How can a small helical protein grip a surface where greasy side chains lie among charged ones? Covering nonpolar groups releases water, but covering a charge costs energy unless a partner replaces that water. This is the problem a 63-residue minibinder faces on the delta' subunit of DNA polymerase III from Anaerofustis. No experiment stands behind the structures or outcomes here; all are computed predictions.

Target sequence: MLDNLFETEKNILLNHIDKDTMSHAYLFYGAGEDVLDKTILEFLKTLYCKNSKYYCDECEECIKINTNNNIDITHIYKDSASIKIKQIRDMQYKISLSSSEYKYNIFVIHNADTMTIESSNAFLKTLEEPVKDTIIILSSPSKEILLPTILSRCIHIKVNDNKVTLSLSDEEKNYIFESLSNILKGNNLNNVNISKKLTKDKNKVENYTLFIMKFFSDVLIYKESNLDMTFNDKSSDYMEYIKQVNNLVTKDKLQKIIDKILYINEMINYNANASLAFLDLFIYIGEDI

Starting binder: MTLEELAELSKDPRLKKLLEIFAKLEKIFGKYVQSIKDKEAKEKYNAKLSQVVKYFQKELEKE

Predicted starting complex, target first:
């Protein structure tokens, strides 16, 4: 729960909620848009959830927040490339209205770094004259883009942009291991099918890339030192696969494979075709064993 | 010492390349370890990393 917050920042927010000492303004920064948005939603759910210390995703309040149906939470997004002054004026008008069903009237400015100069100056007036029970939440990839006068009026919450998956299912792991083993034994007939399967869900591509990278890294350290860098997977036959691959490839080939995985990981992050990138990887793994 | 610092000290091109690869990988996987909640798993990873660093320190001493 709140897994993208460092412990210090998590404790700050939980204390504000628990002691009813909410600030009038918060800045969440230091991550990509998706991670910032997720973290802000988790914070809002933690504020209103009735069933747990964090949030449950099952109660009415969590569902309303997840579906954007809380009447007292207003989200402001960039219009095309920027947040325009009209959007800030509309927010200010809505702040001035008296009706509210919830304890707080909450305004989330997504990508606050995209505010025009006029928008930023107009918004600053809102921060200078806080309204009771109104909370402003800003998100930005970095805080250096925002006006110092805005920064000085916000609680700063650094977000950890950790996109690394926590785990794959045993079925996913076994599929990857059997596929890699077959490729390394000279069976290249399924490279296209493997590539398509692993890239079908765009949200999992980075997870599969990281898992494959970690696996070959563990083989290489084992081959160099006999040390076991495995990550608590004794029940999944992981070490047996390391030993099998260790017998099939040289240190030199392993280093080249890892360099190739690092290369395709960068290309995928720059919007290269993931299916073609994985196909290139599997062809490379199978060459000149 | 870090794997990156060990890589800078290595005079053997093979060992230096290997250390550079592991230094890159540790930066990536260190982020993963920071995201997990299992304190025991986090401690096991750090202990194993320390063993790897110690192994390479001994390899450098052979230079």

Each mutant is compared with the parent sequence, meaning the leading design at that point. Mutations are always in the binder.

Problem: How does the Tyr32Ala mutant compare with the parent sequence in predicted affinity?

Solution: It is predicted to fall short and is set aside. Tyr32, on the binder's second helix, lies against target Val164, Thr165 and Leu166 and hydrogen-bonds to the Leu166 backbone. Alanine only grazes target Leu166 and Leu210. The binder shifts, and its Lys48 loses its bonds to target Asp228 and Thr230, suggesting that the ring helps seat the whole binder.

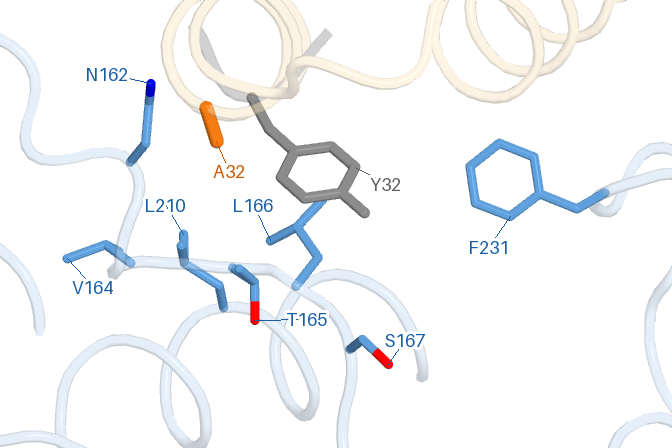
Tyr32Ala near target Val164, Thr165 and Leu166, with the old side chain gray, the new one orange and target residues blue. In every panel, a dashed line is a polar contact in that particular model; some don't hold up in repeat predictions, and the text doesn't count them.

Problem: If Gln34Glu were made, would predicted binding suffer?

Solution: No, it would be expected to hold about steady. Neither side chain at this second-helix position keeps a lasting contact with the target, so the added charge probably stays in water. The parent sequence is retained.

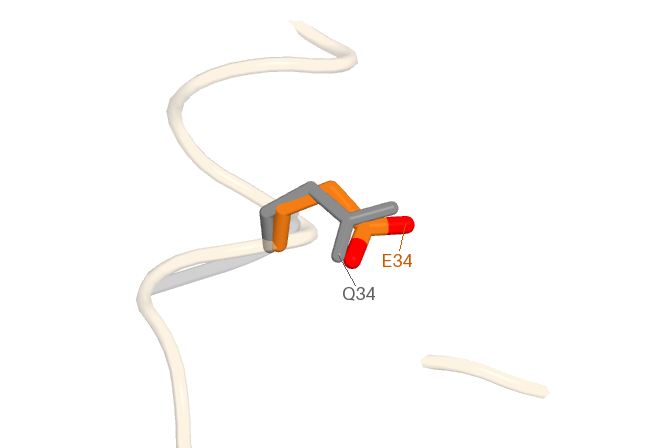
Gln34Glu, with the old binder overlaid on the new pose and no target residue near enough to draw.

Problem: After Lys17Gln and Lys44Arg together, does modelled binding go down?

Solution: Yes, it goes down in the model, and both are dropped. Lys17, on the second helix, forms a salt bridge with target Asp259; neutral glutamine merely brushes target Gln255. On the third helix, arginine skims target Phe231 where Lys44 has no stable contact. Binder Tyr45 also leaves Phe231, and binder Lys48 loses its salt bridge to target Asp228. The blame cannot be divided between the mutations.

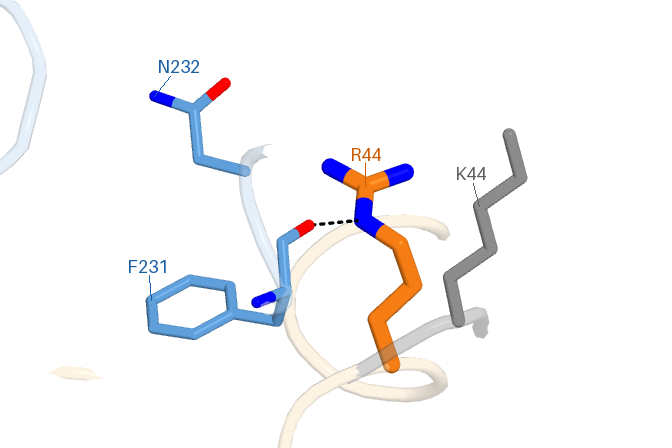
Lys44Arg beside target Phe231 and Asn232.

Problem: Where does Tyr32Thr stand against the parent sequence in predicted affinity?

Solution: It is predicted to trail the parent, which stays. Threonine still meets target Leu166, but gives up tyrosine's backbone hydrogen bond and its contacts with target Val164 and Thr165. The salt bridge from binder Lys48 to target Asp228 also goes. A hydroxyl on so short a side chain apparently cannot replace the ring's reach.

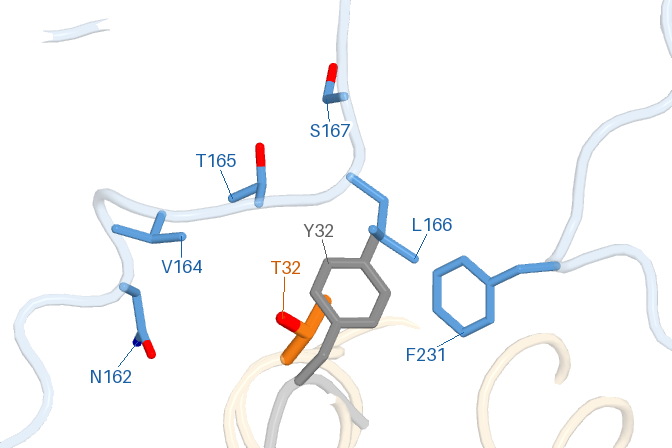
Tyr32Thr near target Val164, Thr165 and Leu166.

Problem: Would Leu18Asn harm predicted binding?

Solution: Yes, the expected loss is large, and the mutant is discarded. Leu18, on the second helix, nestles against target Leu220, Glu224 and Gln255. Asparagine hydrogen-bonds to the latter two but abandons Leu220, while binder Arg14 loses its salt bridge to Glu224. The new bonds probably just replace bonds to water, a poor return for lost nonpolar contact.

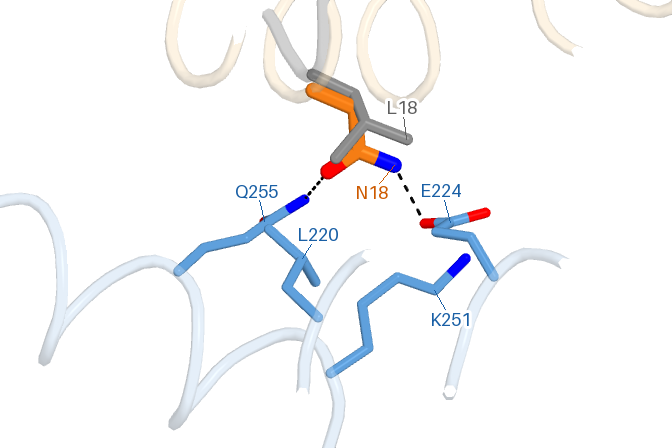
Leu18Asn among target Leu220, Glu224, Lys251 and Gln255.

Problem: With Phe22Glu and Tyr55Trp, does computed binding drop?

Solution: Yes, it is predicted to drop sharply, so neither is kept. In the parent, second-helix Phe22 covers target Leu220 and Ile221, while third-helix Tyr55 hydrogen-bonds to target Glu224 and rests along Ser225 and Leu227. The mutant cannot be placed reliably, so its contacts are unknown. A carboxylate facing a greasy patch is a plausible cause, but the bulkier tryptophan may contribute too.

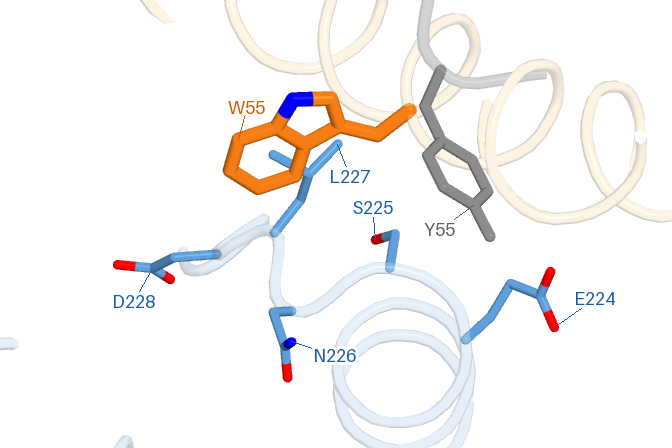
Tyr55Trp near target Glu224, Ser225 and Leu227, with the mutant overlaid on the earlier design's pose.

Problem: How does Arg14Lys measure up to the parent sequence in predicted affinity?

Solution: It matches the parent closely in the prediction and does not replace it. Arg14, on the second helix, pairs with target Glu224 but also sits near the positive target Lys251. Lysine engages neither steadily, so losing an attraction and a repulsion together may roughly cancel. Elsewhere, binder Leu49 takes over from Val52 against target Met229.

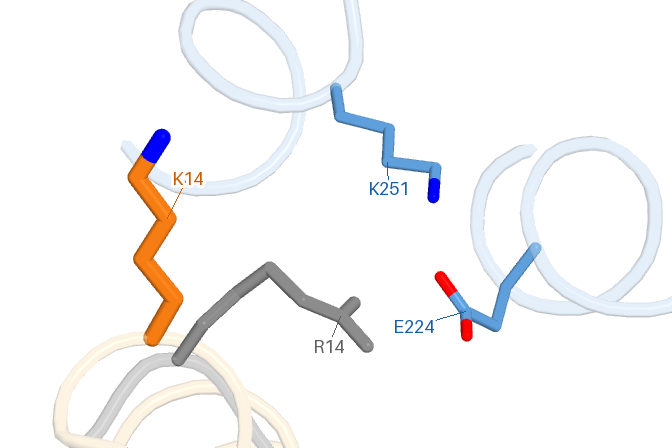
Arg14Lys with target Glu224 and Lys251.

Problem: If Phe29Trp were introduced, would modelled binding suffer?

Solution: Yes, it would be expected to suffer, so phenylalanine stays. Phe29, on the second helix, sits against target Met213 and Lys214. Tryptophan keeps Lys214 and reaches target Leu166, Leu210 and Phe231, but leaves Met213. The larger ring may fit awkwardly, though the contacts alone do not explain the loss.

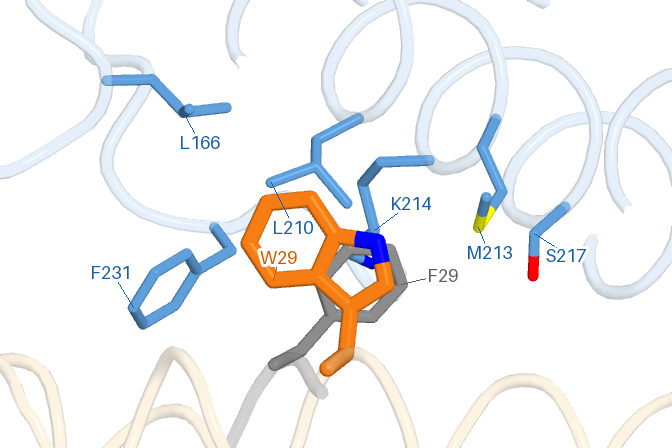
Phe29Trp amid target Leu166, Leu210, Met213, Lys214 and Phe231.

Problem: After Leu25Glu, does predicted binding decline?

Solution: Yes, the prediction falls steeply, and the mutation is rejected. Leu25, midway along the second helix, fits against target Met213, Ser217 and Ile258. With glutamate, no trustworthy arrangement of the complex emerges. This largely nonpolar hollow probably cannot compensate a carboxylate for the water it must shed.

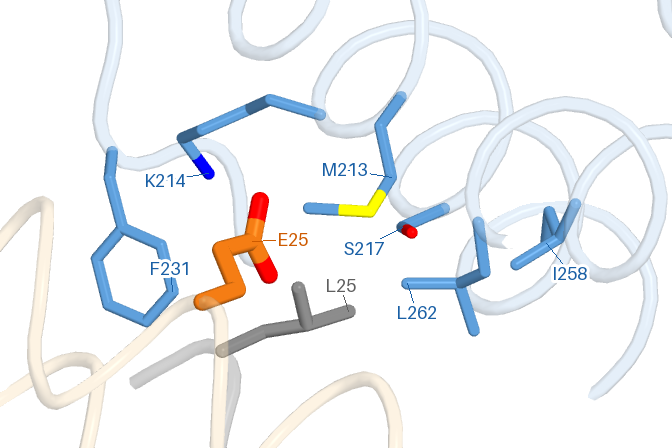
Leu25Glu near target Met213, Ser217, Ile258 and Leu262.

Problem: How does Tyr32Lys compare with the parent sequence in computed affinity?

Solution: It is predicted to fall far short and goes no further. Lysine forms a salt bridge with target Glu206 and touches Leu210, but forfeits tyrosine's hold on the target loop from Val164 to Leu166. Binder Lys48 also loses its bonds to target Asp228. Taken with alanine and threonine, this suggests that the position needs a broad ring, which a charge pair cannot replace.

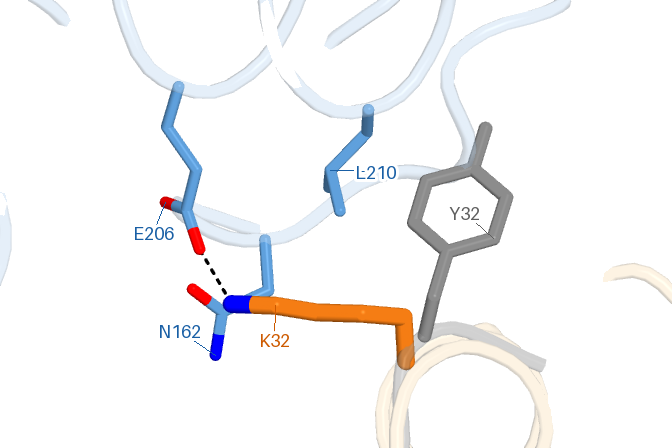
Tyr32Lys with target Asn162, Glu206 and Leu210, the old binder overlaid on the new pose.

Problem: Would predicted binding suffer from Ile21Leu?

Solution: No, it would be expected to improve, and this mutant becomes the parent sequence. Ile21, on the second helix, touches target Gln255; leucine keeps that contact and adds target Ile258. Binder Leu25 gains target Leu262, and binder Tyr32 gains target Phe6 and a hydrogen bond to Glu206, although Tyr32 leaves target Thr165 and binder Phe56 leaves target Ile221. Leucine branches farther from the backbone, which may suit both its own helix and the opposing surface.

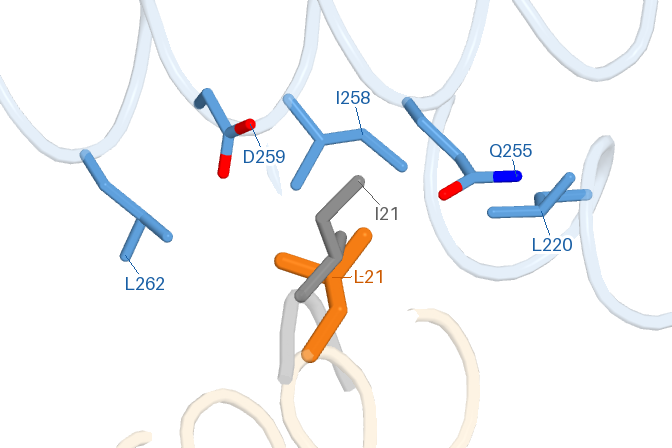
Ile21Leu near target Gln255, Ile258 and Leu262.

Problem: After Leu25Val and Ala47Glu are added, does modelled binding go down?

Solution: No, it goes up in the model, and both join Leu21 in the parent sequence. Leu25 contacts target Met213, Ile258 and Leu262; the smaller, still nonpolar valine meets Met213 and Ser217. Binder Phe29 trades target Met213 for Leu166, Leu210 and Phe231, while binder Lys48 loses its salt bridge to target Asp228 and its bond to Thr230. Position 47, on the third helix, has no lasting target contact either way. Valine may let the helix settle differently, but neither mutation is tested alone, so neither earns the credit.

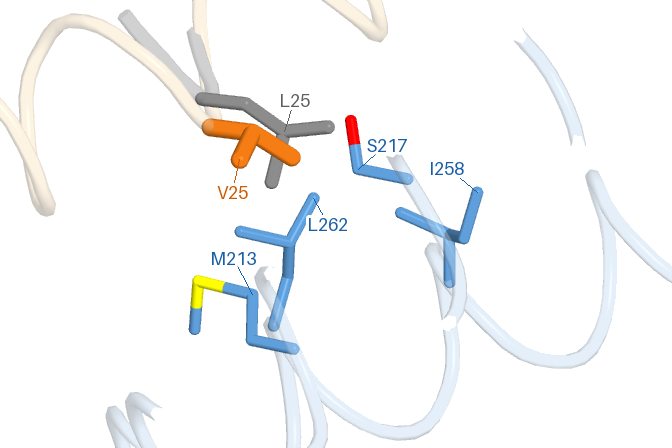
Leu25Val among target Met213, Ser217, Ile258 and Leu262.

Problem: How does the mutant with Lys48Arg and Gln51Val rank against the parent sequence in predicted affinity?

Solution: It is predicted to rank lower, and the pair is left behind. On the third helix, Lys48 hydrogen-bonds to the backbone of target Asp228 and lies along Met229; arginine meets target Phe231 instead. Valine rests on target Leu227, which Gln51 hardly reaches. Binder Phe29 moves from Phe231 back to target Met213, and binder Lys31 loses target Phe6 and Glu9. These losses may outweigh the new contacts, but either mutation could be responsible.

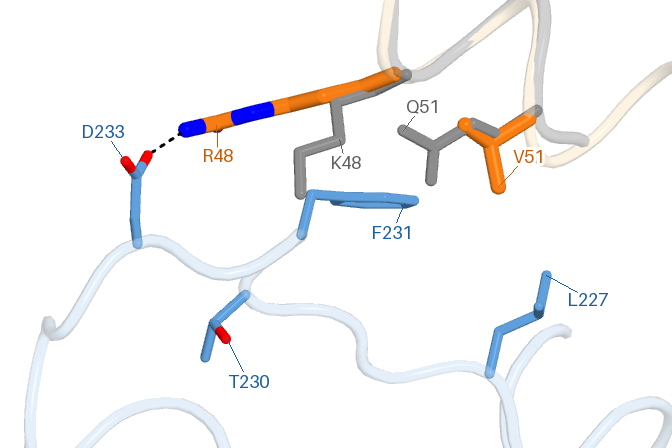
Lys48Arg and Gln51Val near target Leu227, Thr230 and Phe231, with the old binder overlaid on the new pose.

Problem: If Lys17Arg and Lys31Arg were made together, would computed binding suffer?

Solution: Yes, it would be expected to weaken, so the parent sequence stands. Lys17 now only brushes target Gln255, as does arginine. At position 31, on the second helix, both side chains lie against target Phe6 and form a salt bridge with Glu9. Binder Tyr55 even gains contact with target Glu224, so the contacts leave the decline unexplained.

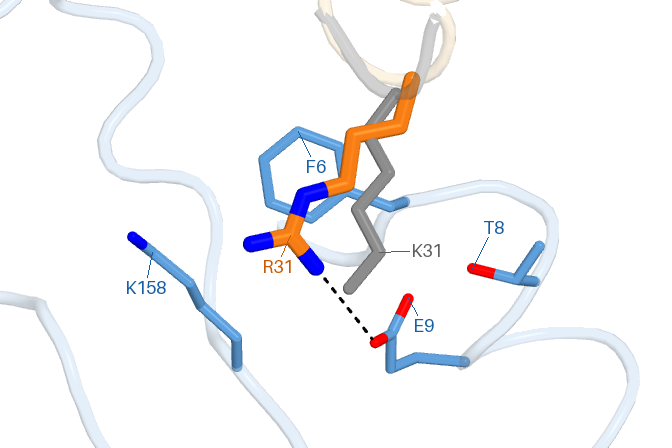
Lys31Arg near target Phe6, Thr8, Glu9 and Lys158.

Problem: With Lys31Arg alone, does predicted binding go down?

Solution: Yes, it is predicted to go down, and lysine is retained. Arginine again preserves the contact with target Phe6 and the salt bridge to Glu9, offering no visible reason. Still, this mutation suffices for a predicted loss, so the double mutant says little about Arg17.

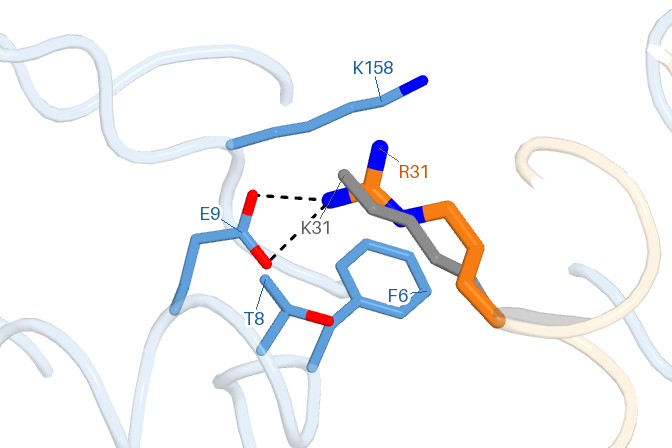
Lys31Arg as a single mutation, with target Phe6, Thr8, Glu9 and Lys158.

The best design overall carries Ile21Leu, Leu25Val and Ala47Glu. Its predicted binding is far better than the starting binder's, and its interface is modelled with confidence.

Final binder: MTLEELAELSKDPRLKKLLELFAKVEKIFGKYVQSIKDKEAKEKYNEKLSQVVKYFQKELEKE

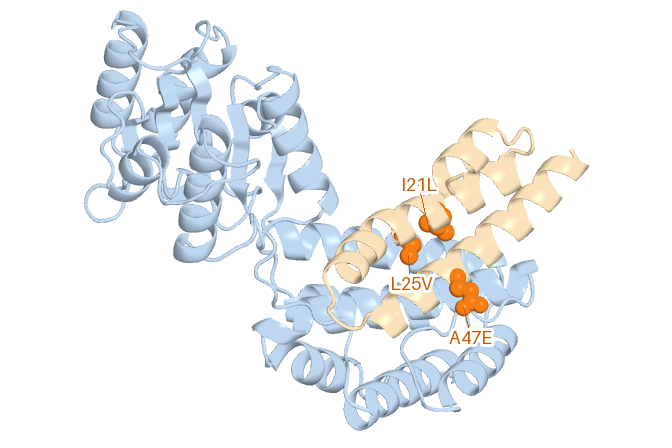
The whole final complex, with the target pale blue, the binder pale orange and side chains that differ from the start as orange spheres.

For this target, the predictions favor a nonpolar stripe along the binder's second helix: Leu18 and Phe22 over target Leu220, Leu21 reaching target Ile258, a compact nonpolar residue such as Val25 against target Met213, and Phe29 among target Leu166, Leu210 and Phe231. At position 32 they favor tyrosine, whose ring covers target Val164 and Leu166 while it hydrogen-bonds to Lys158 and Glu206. Lysine is preferred to arginine at position 31, beside target Phe6 and Glu9. On the third helix, Lys48 and Tyr55 bond to the backbone of target Asp228 and Glu224, though neither is tested alone.

The predictions tolerate lysine at binder position 14 and glutamate at 34 and 47. They disfavor a polar residue at 18, a negative charge at 25 and possibly 22, a larger ring at 29, and a small or charged replacement at 32, even when the change brings a new hydrogen bond or salt bridge.